Target, ribosome silencing factor from Desulfurella: MNEILNILCEKKIENIKIIDMRRIQVLFDYFIIGTSNSLNQSLACIDELDKLNAINHVESDDKGDWILIDTGSTIVHLFSESKRKEIDLEYLWKDMPIETFKCK

Starting binder, a 91-residue minibinder: MSEEDKELEEVIEKLKKVLKELEEAGDFMALMKILFVEAVVKKVKKGGIKSKQDLKLLKTAVKILEDFKGIDKKILESVVDILKKIIKEKQ

The predicted pose of the binder on its target:
């Protein structure tokens, strides 16, 4: 997990949150949520994660405004700022443990 | 149990069926969209619509379902009809 978070920080992904999803018992243990300012920024994150052999699957909506990176037990959500506010996973799961990851 | 509670329980059961099929199909984006919709409906059923943000999330869930290009269109249309009724009653 720290390697994933460090890559997101290196690529300037903003406002990184970690949601512990284990109490809900879905396919995944953790969500990492971050704001990406461009498709190129998101692709740079994917490239670095791929070098770590960390990626099982990558999926995106039509515009690249919501990108899912499946790393096994953790799903990385890269949102545009507007899509992040629209979906608002942080509000939806505010009763779960949520941590703000501060870069550096 | 109120009529709204029964309708929301029906929605949740329908969404569970769609989720199971999407898990088997391996479509992660579709799966995540329907997981989001299910979580919104469960939140509303448990706690009601308490804020403007709750209502906004419910509207976002409807938009996701209306734009959904995956499987089970008839099931999801019935879900949309129920959710739109609830939204109208809360506005």
């Amino acid at each position: 997990m720290n390697e994933i978070l460090n890559i997101l920080c290196e690529k300037k992904i903003e406002n990184i949150k970690i949601i512990d999803m284990r109490r809900i018992q879905v396919l995944f243990d953790y969500f990492i949520i971050g704001t990406s300012n461009s498709l190129n920024q998101s692709l740079a994150c994917i490239d670095e994660l791929d070098k770590l052999n960390a990626i099982n699957h990558v999926e995106s909506d039509d515009k690249g405004d919501w990108i899912l990176i499946d790393t096994g037990s953790t799903i990385v959500h890269l949102f545009s700022e507007s899509k992040r506010k629209e979906i608002d996973l942080e509000y939806l799961w505010k009763d779960m443990p949520i941590e703000t990851f501060k870069c550096k | 149990m109120s009529e709204e509670d029964k309708e929301l329980e029906e929605v949740i059961e329908k969404l569970k069926k769609v989720l199971k099929e999407l898990e088997e199909a391996g479509d992660f984006m579709a799966l995540m969209k329907i997981l989001f919709v299910e979580a919104v409906v469960k939140k509303v059923k448990k706690g009601g619509i308490k804020s403007k943000q709750d209502l906004k999330l419910l509207k976002t869930a409807v938009k996701i379902l209306e734009d959904f290009k995956g499987i089970d269109k008839k099931i999801l249309e019935s879900v949309v009809d129920i959710l739109k009724k609830i939204i109208k009653e809360k506005q």

The site spanned a target strand surface (F31, H57, E59, W66, L68, H77), a loop around L27 and F28, and a largely helical stretch from K85 to W93. Binder helix 2 lay across the site, while helix 3 met target E86, D88, Y91 and L92. All structures and binding outcomes here were predicted, with no experimental measurements behind them.

The L35F, Q53R variant was predicted to gain affinity over the start and became the running best. On helix 2, L35 had made no steady contact, whereas the larger phenylalanine reached target M21, Q25, F31 and W93. On helix 3, arginine turned a hydrogen bond with target D88 into a salt bridge and still lay against target Y91. Either substitution could have helped.

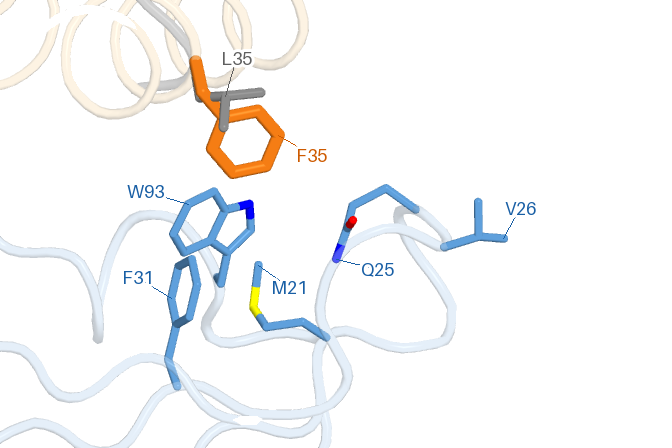
L35F with target M21, Q25, V26, F31 and W93; in close-ups the old side chain is gray, the new one orange and target residues blue. Here and below, any dashes link polar atoms that lie close in one sampled model; a bond that most other predictions lack is treated as absent in the text.

Entry — F28L with L57V, binder against the target: essentially no predicted change, so the running best stood. Leucine 28 on helix 2 lost target D70 and I75 but gained target F28 and a backbone hydrogen bond to target E59. On helix 3, valine 57 gave up leucine's packing against target Y91 and L92. Gains and losses may have offset each other.

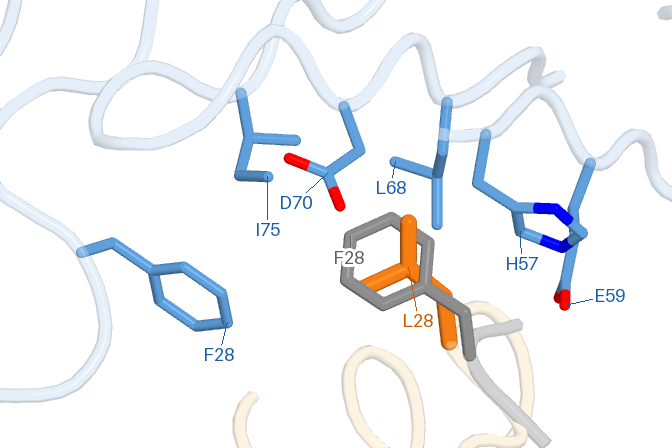
F28L with target F28, H57, E59, L68, D70 and I75.

Note on F36M with D54N: predicted binding fell sharply. Binder F36 had sat against the hydrophobic trio of target I87, L89 and L92; the flexible methionine met target W66 and H77 instead. Asparagine 54 kept the hydrogen bond to target Y91 but lost its packing. Leaving the trio was a plausible cost, which a new salt bridge from binder K33 to target E59 did not rescue.

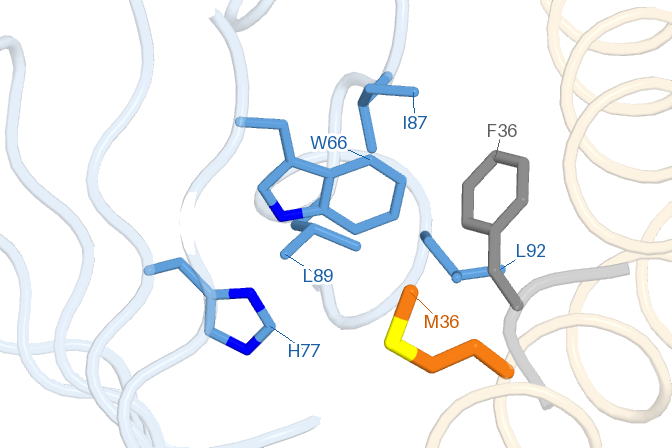
F36M with target W66, H77, I87, L89 and L92.

The I64F, D72G variant was predicted to bind more tightly, and both substitutions were carried forward. I64 on helix 3 had only grazed target I87, but phenylalanine spanned target I87 and W66. Binder K33 also gained contact with that tryptophan, while binder M32 lost it. Loop position 72 had no steady contact either way, making the added ring the likelier, though unisolated, cause.

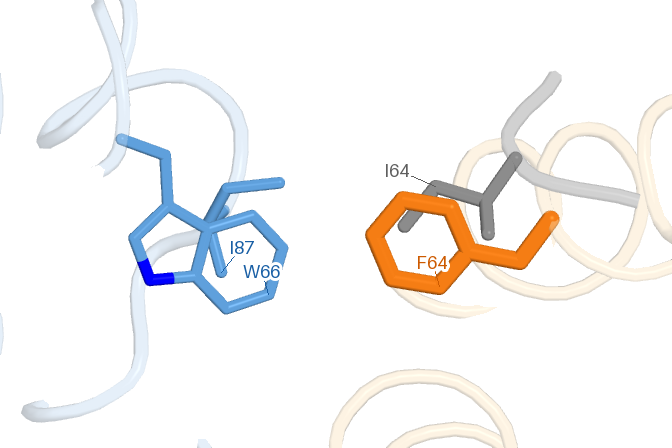
I64F with target W66 and I87.

Entry — M29K with R53V: a large predicted regression from the running best. Binder M29 had covered target E59, S60, W66 and L68, with a backbone hydrogen bond to E59. Lysine kept only packing against E59, suggesting that a charge suited this partly hydrophobic surface poorly. Valine 53 also forfeited the salt bridge to target D88.

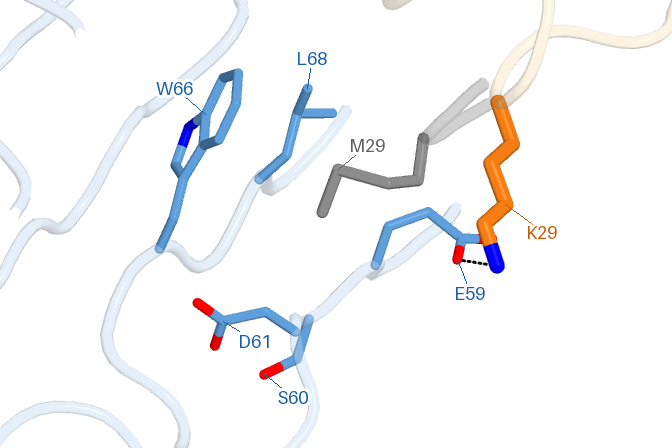
M29K with target E59, S60, D61, W66 and L68.

Note on K33E with A39L: modelled binding went down steeply. Glutamate 33 scarcely reached target W66, which lysine had lain against. Leucine 39 met target L92 and W93, as alanine had, but binder M29 lost target W66 and binder F36 lost target L89. The extra bulk may have kept helix 2 from seating.

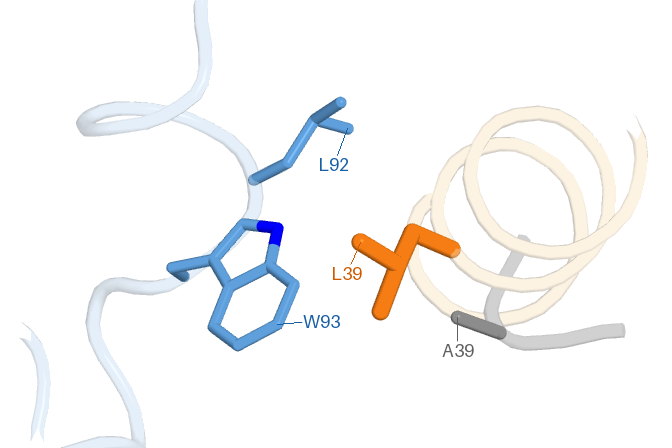
A39L with target L92 and W93.

The F36V, R53Y variant was predicted to lose much affinity. Valine 36 kept target L89 and picked up W66 but no longer reached I87 or L92. Tyrosine 53 offered target D88 a neutral hydrogen bond in place of the salt bridge. As with methionine, losing the ring at 36 coincided with poorer coverage of the hydrophobic trio.

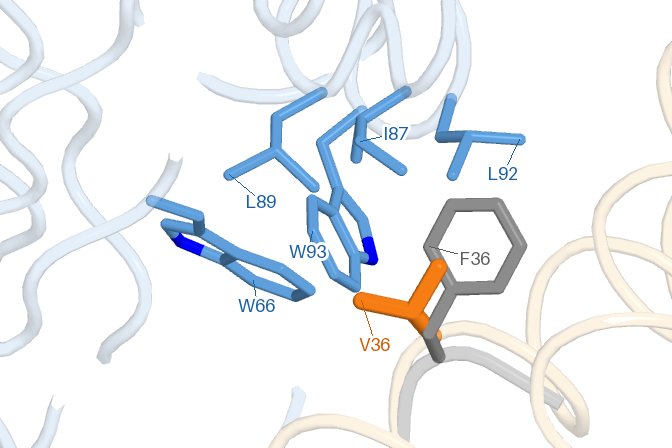
F36V with target W66, I87, L89, L92 and W93.

Entry — A39L with R53K: a severe regression in predicted binding. Lysine 53 preserved both the salt bridge to target D88 and contact with Y91. Leucine 39 held only target W93, and binder F36 again lost target L89. With the charge pair intact, crowding at 39 became the stronger suspect.

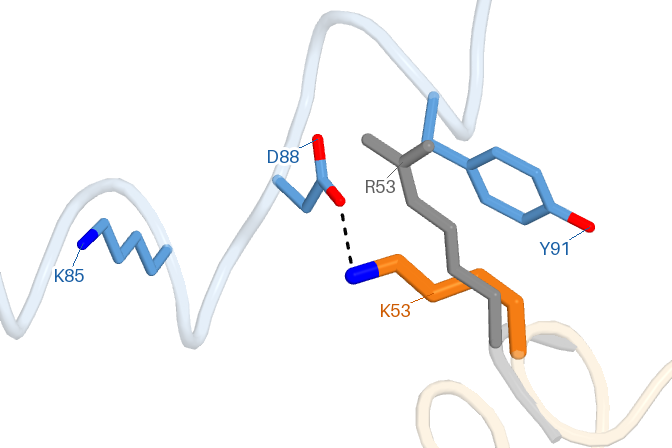
R53K with target K85, D88 and Y91.

Note on E23K with L57V: predicted binding went down. Position 23 on helix 1 touched target L27 with either charge. The shorter valine 57 lost leucine's packing on target Y91 and L92, only brushing I87, D88 and Y91. That probably cost something, although the earlier L57V variant had broken even alongside F28L.

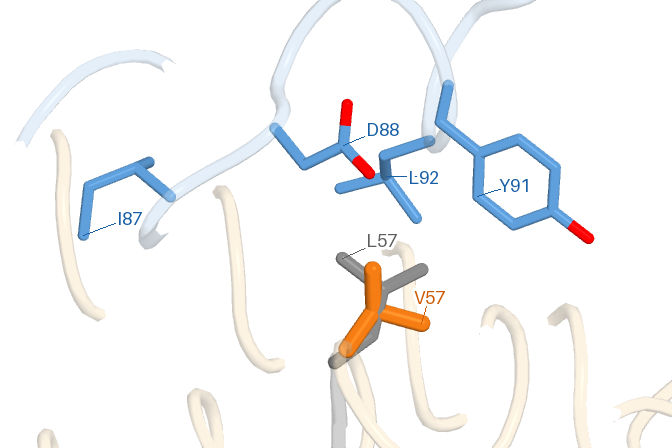
L57V with target I87, D88, Y91 and L92.

The E23T, F36Y variant was expected to keep about the same affinity, and was not adopted. Threonine 23 let go of target L27. Tyrosine 36 retained target I87, L89 and L92 and added a hydrogen bond to the I87 backbone. An aromatic ring appeared sufficient here, with no evident net benefit from the hydroxyl.

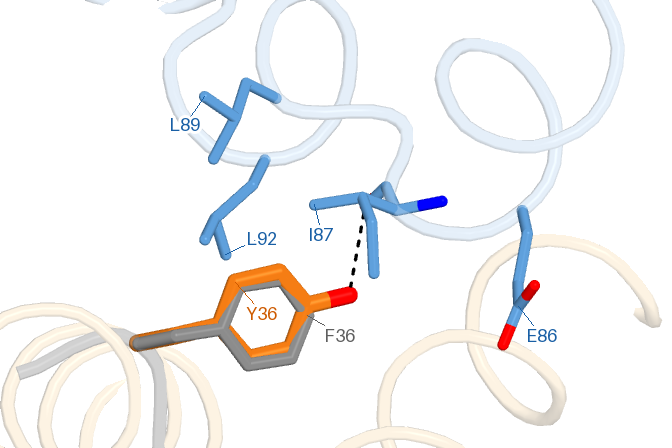
F36Y with target E86, I87, L89 and L92.

Entry — K56Y, L57F and F64V, all on helix 3: a large predicted regression. Tyrosine 56 packed against target E86, which lysine had hardly touched, and phenylalanine 57 added target D88 to Y91 and L92. Valine 64, however, lost target W66 and I87. Binder F28 and M29 also lost their backbone hydrogen bonds to target E59, suggesting disruption beyond the substituted helix.

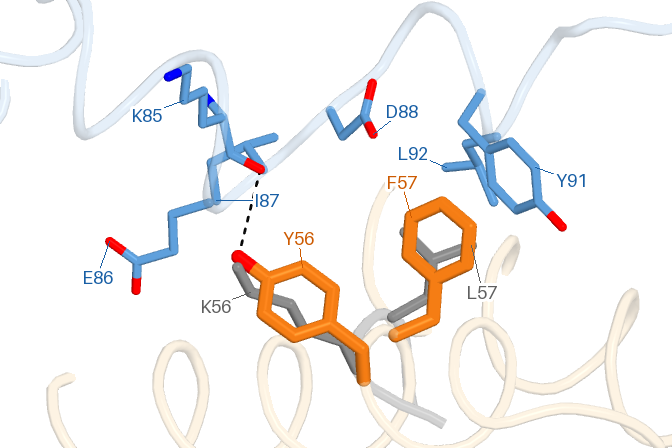
L57F and K56Y with target K85, E86, I87, D88, Y91 and L92.

Note on R53Q with T60L: computed binding dropped. Leucine 60 on helix 3 settled against target E86 and I87, which threonine had only skimmed, while glutamine 53 reduced the salt bridge with target D88 to a hydrogen bond. This fitted a preference for positive charge at 53, though leucine beside an acidic side chain could also have hurt.

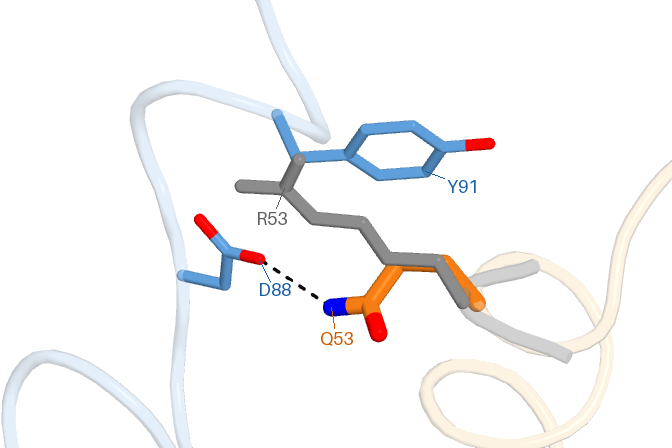
R53Q with target D88 and Y91.

The F35Y, L57M variant was predicted to roughly match the running best, which stayed in place. Tyrosine 35 kept target V26 and W93 but exchanged packing on M21, F28 and F31 for a hydrogen bond to the target L27 backbone. Methionine 57 retained leucine's partners, target Y91 and L92. Both looked like even trades.

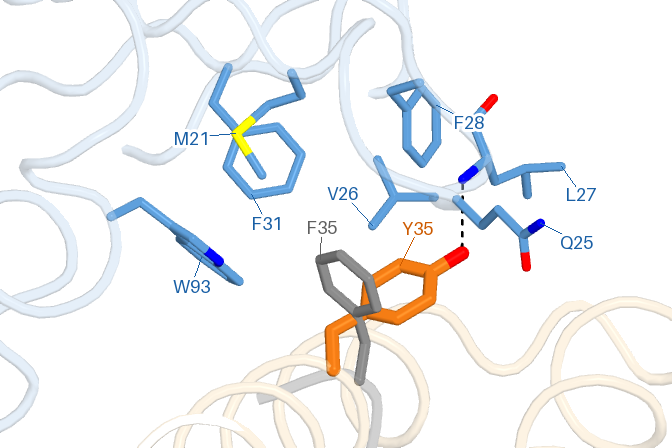
F35Y with target M21, Q25, V26, L27, F28, F31 and W93.

Entry — K33F with A39G: a predicted regression. Phenylalanine 33 lay against target W66 as lysine had. Glycine 39, lacking alanine's methyl group, made only faint contact with target L92 and W93, and binder F28 lost its backbone hydrogen bond to target E59. The contacts did not show which substitution was responsible.

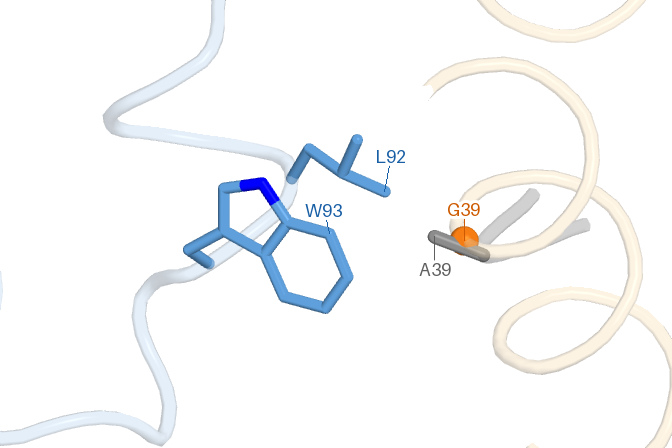
A39G with target L92 and W93.

Note on K33V with A39I: predicted binding fell drastically. The complex could not be modelled reliably, so what replaced the contacts of K33 with target W66 and A39 with target L92 and W93 was unknown. Both new residues were beta-branched, a shape helices disfavor, and isoleucine again put bulk at 39.

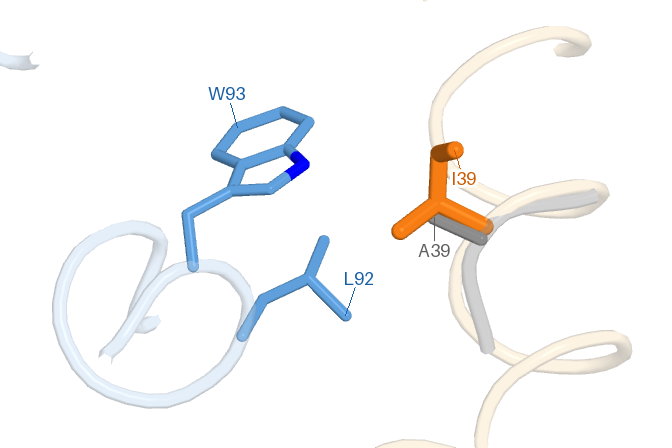
A39I with target L92 and W93.

The F28L, A39G, G47N variant was predicted to gain affinity and replaced the running best. Leucine 28 traded target D70 and I75 for H57, keeping L68 and the backbone hydrogen bond to E59. Glycine 39 only grazed target L92 and W93, and position 47 on helix 2 had no steady contact before or after. The contacts did not explain the gain, particularly as F28L and A39G had each appeared in variants that failed to improve.

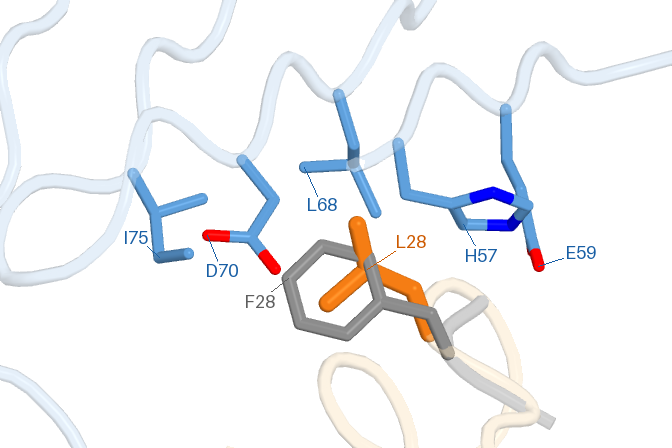
F28L with target H57, E59, L68, D70 and I75.

This was the best design overall, carrying F28L, L35F, A39G, G47N, Q53R, I64F and D72G. It had a confidently modelled interface and far better predicted binding than the start.

Final sequence: MSEEDKELEEVIEKLKKVLKELEEAGDLMALMKIFFVEGVVKKVKKNGIKSKRDLKLLKTAVKFLEDFKGIGKKILESVVDILKKIIKEKQ

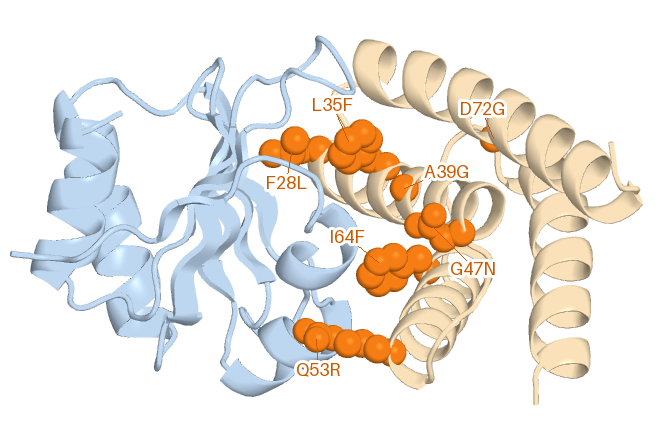
The final complex, with the target pale blue, the binder pale orange and side chains that differ from the start as orange spheres.

With the caveat that no substitution was tested alone, the predictions favored a hydrophobic binder face with three aromatic anchors: position 35 near target W93 and the loop around Q25, position 36 on target I87, L89 and L92, and position 64 between target W66 and I87. Phenylalanine served at all three, and tyrosine appeared tolerated at 35 and 36. Binder L28, M29 and M32 covered the target strands, with backbone hydrogen bonds from 28 and 29 to target E59.

The predictions also favored glycine or alanine at binder position 39, leucine or methionine at 57, and arginine at 53 opposite target D88, while binder S51 and D54 hydrogen-bonded to target Y91. They argued against bulk at 39, lysine at 29, loss of the charge at 53, and loss of the rings at 36 or 64.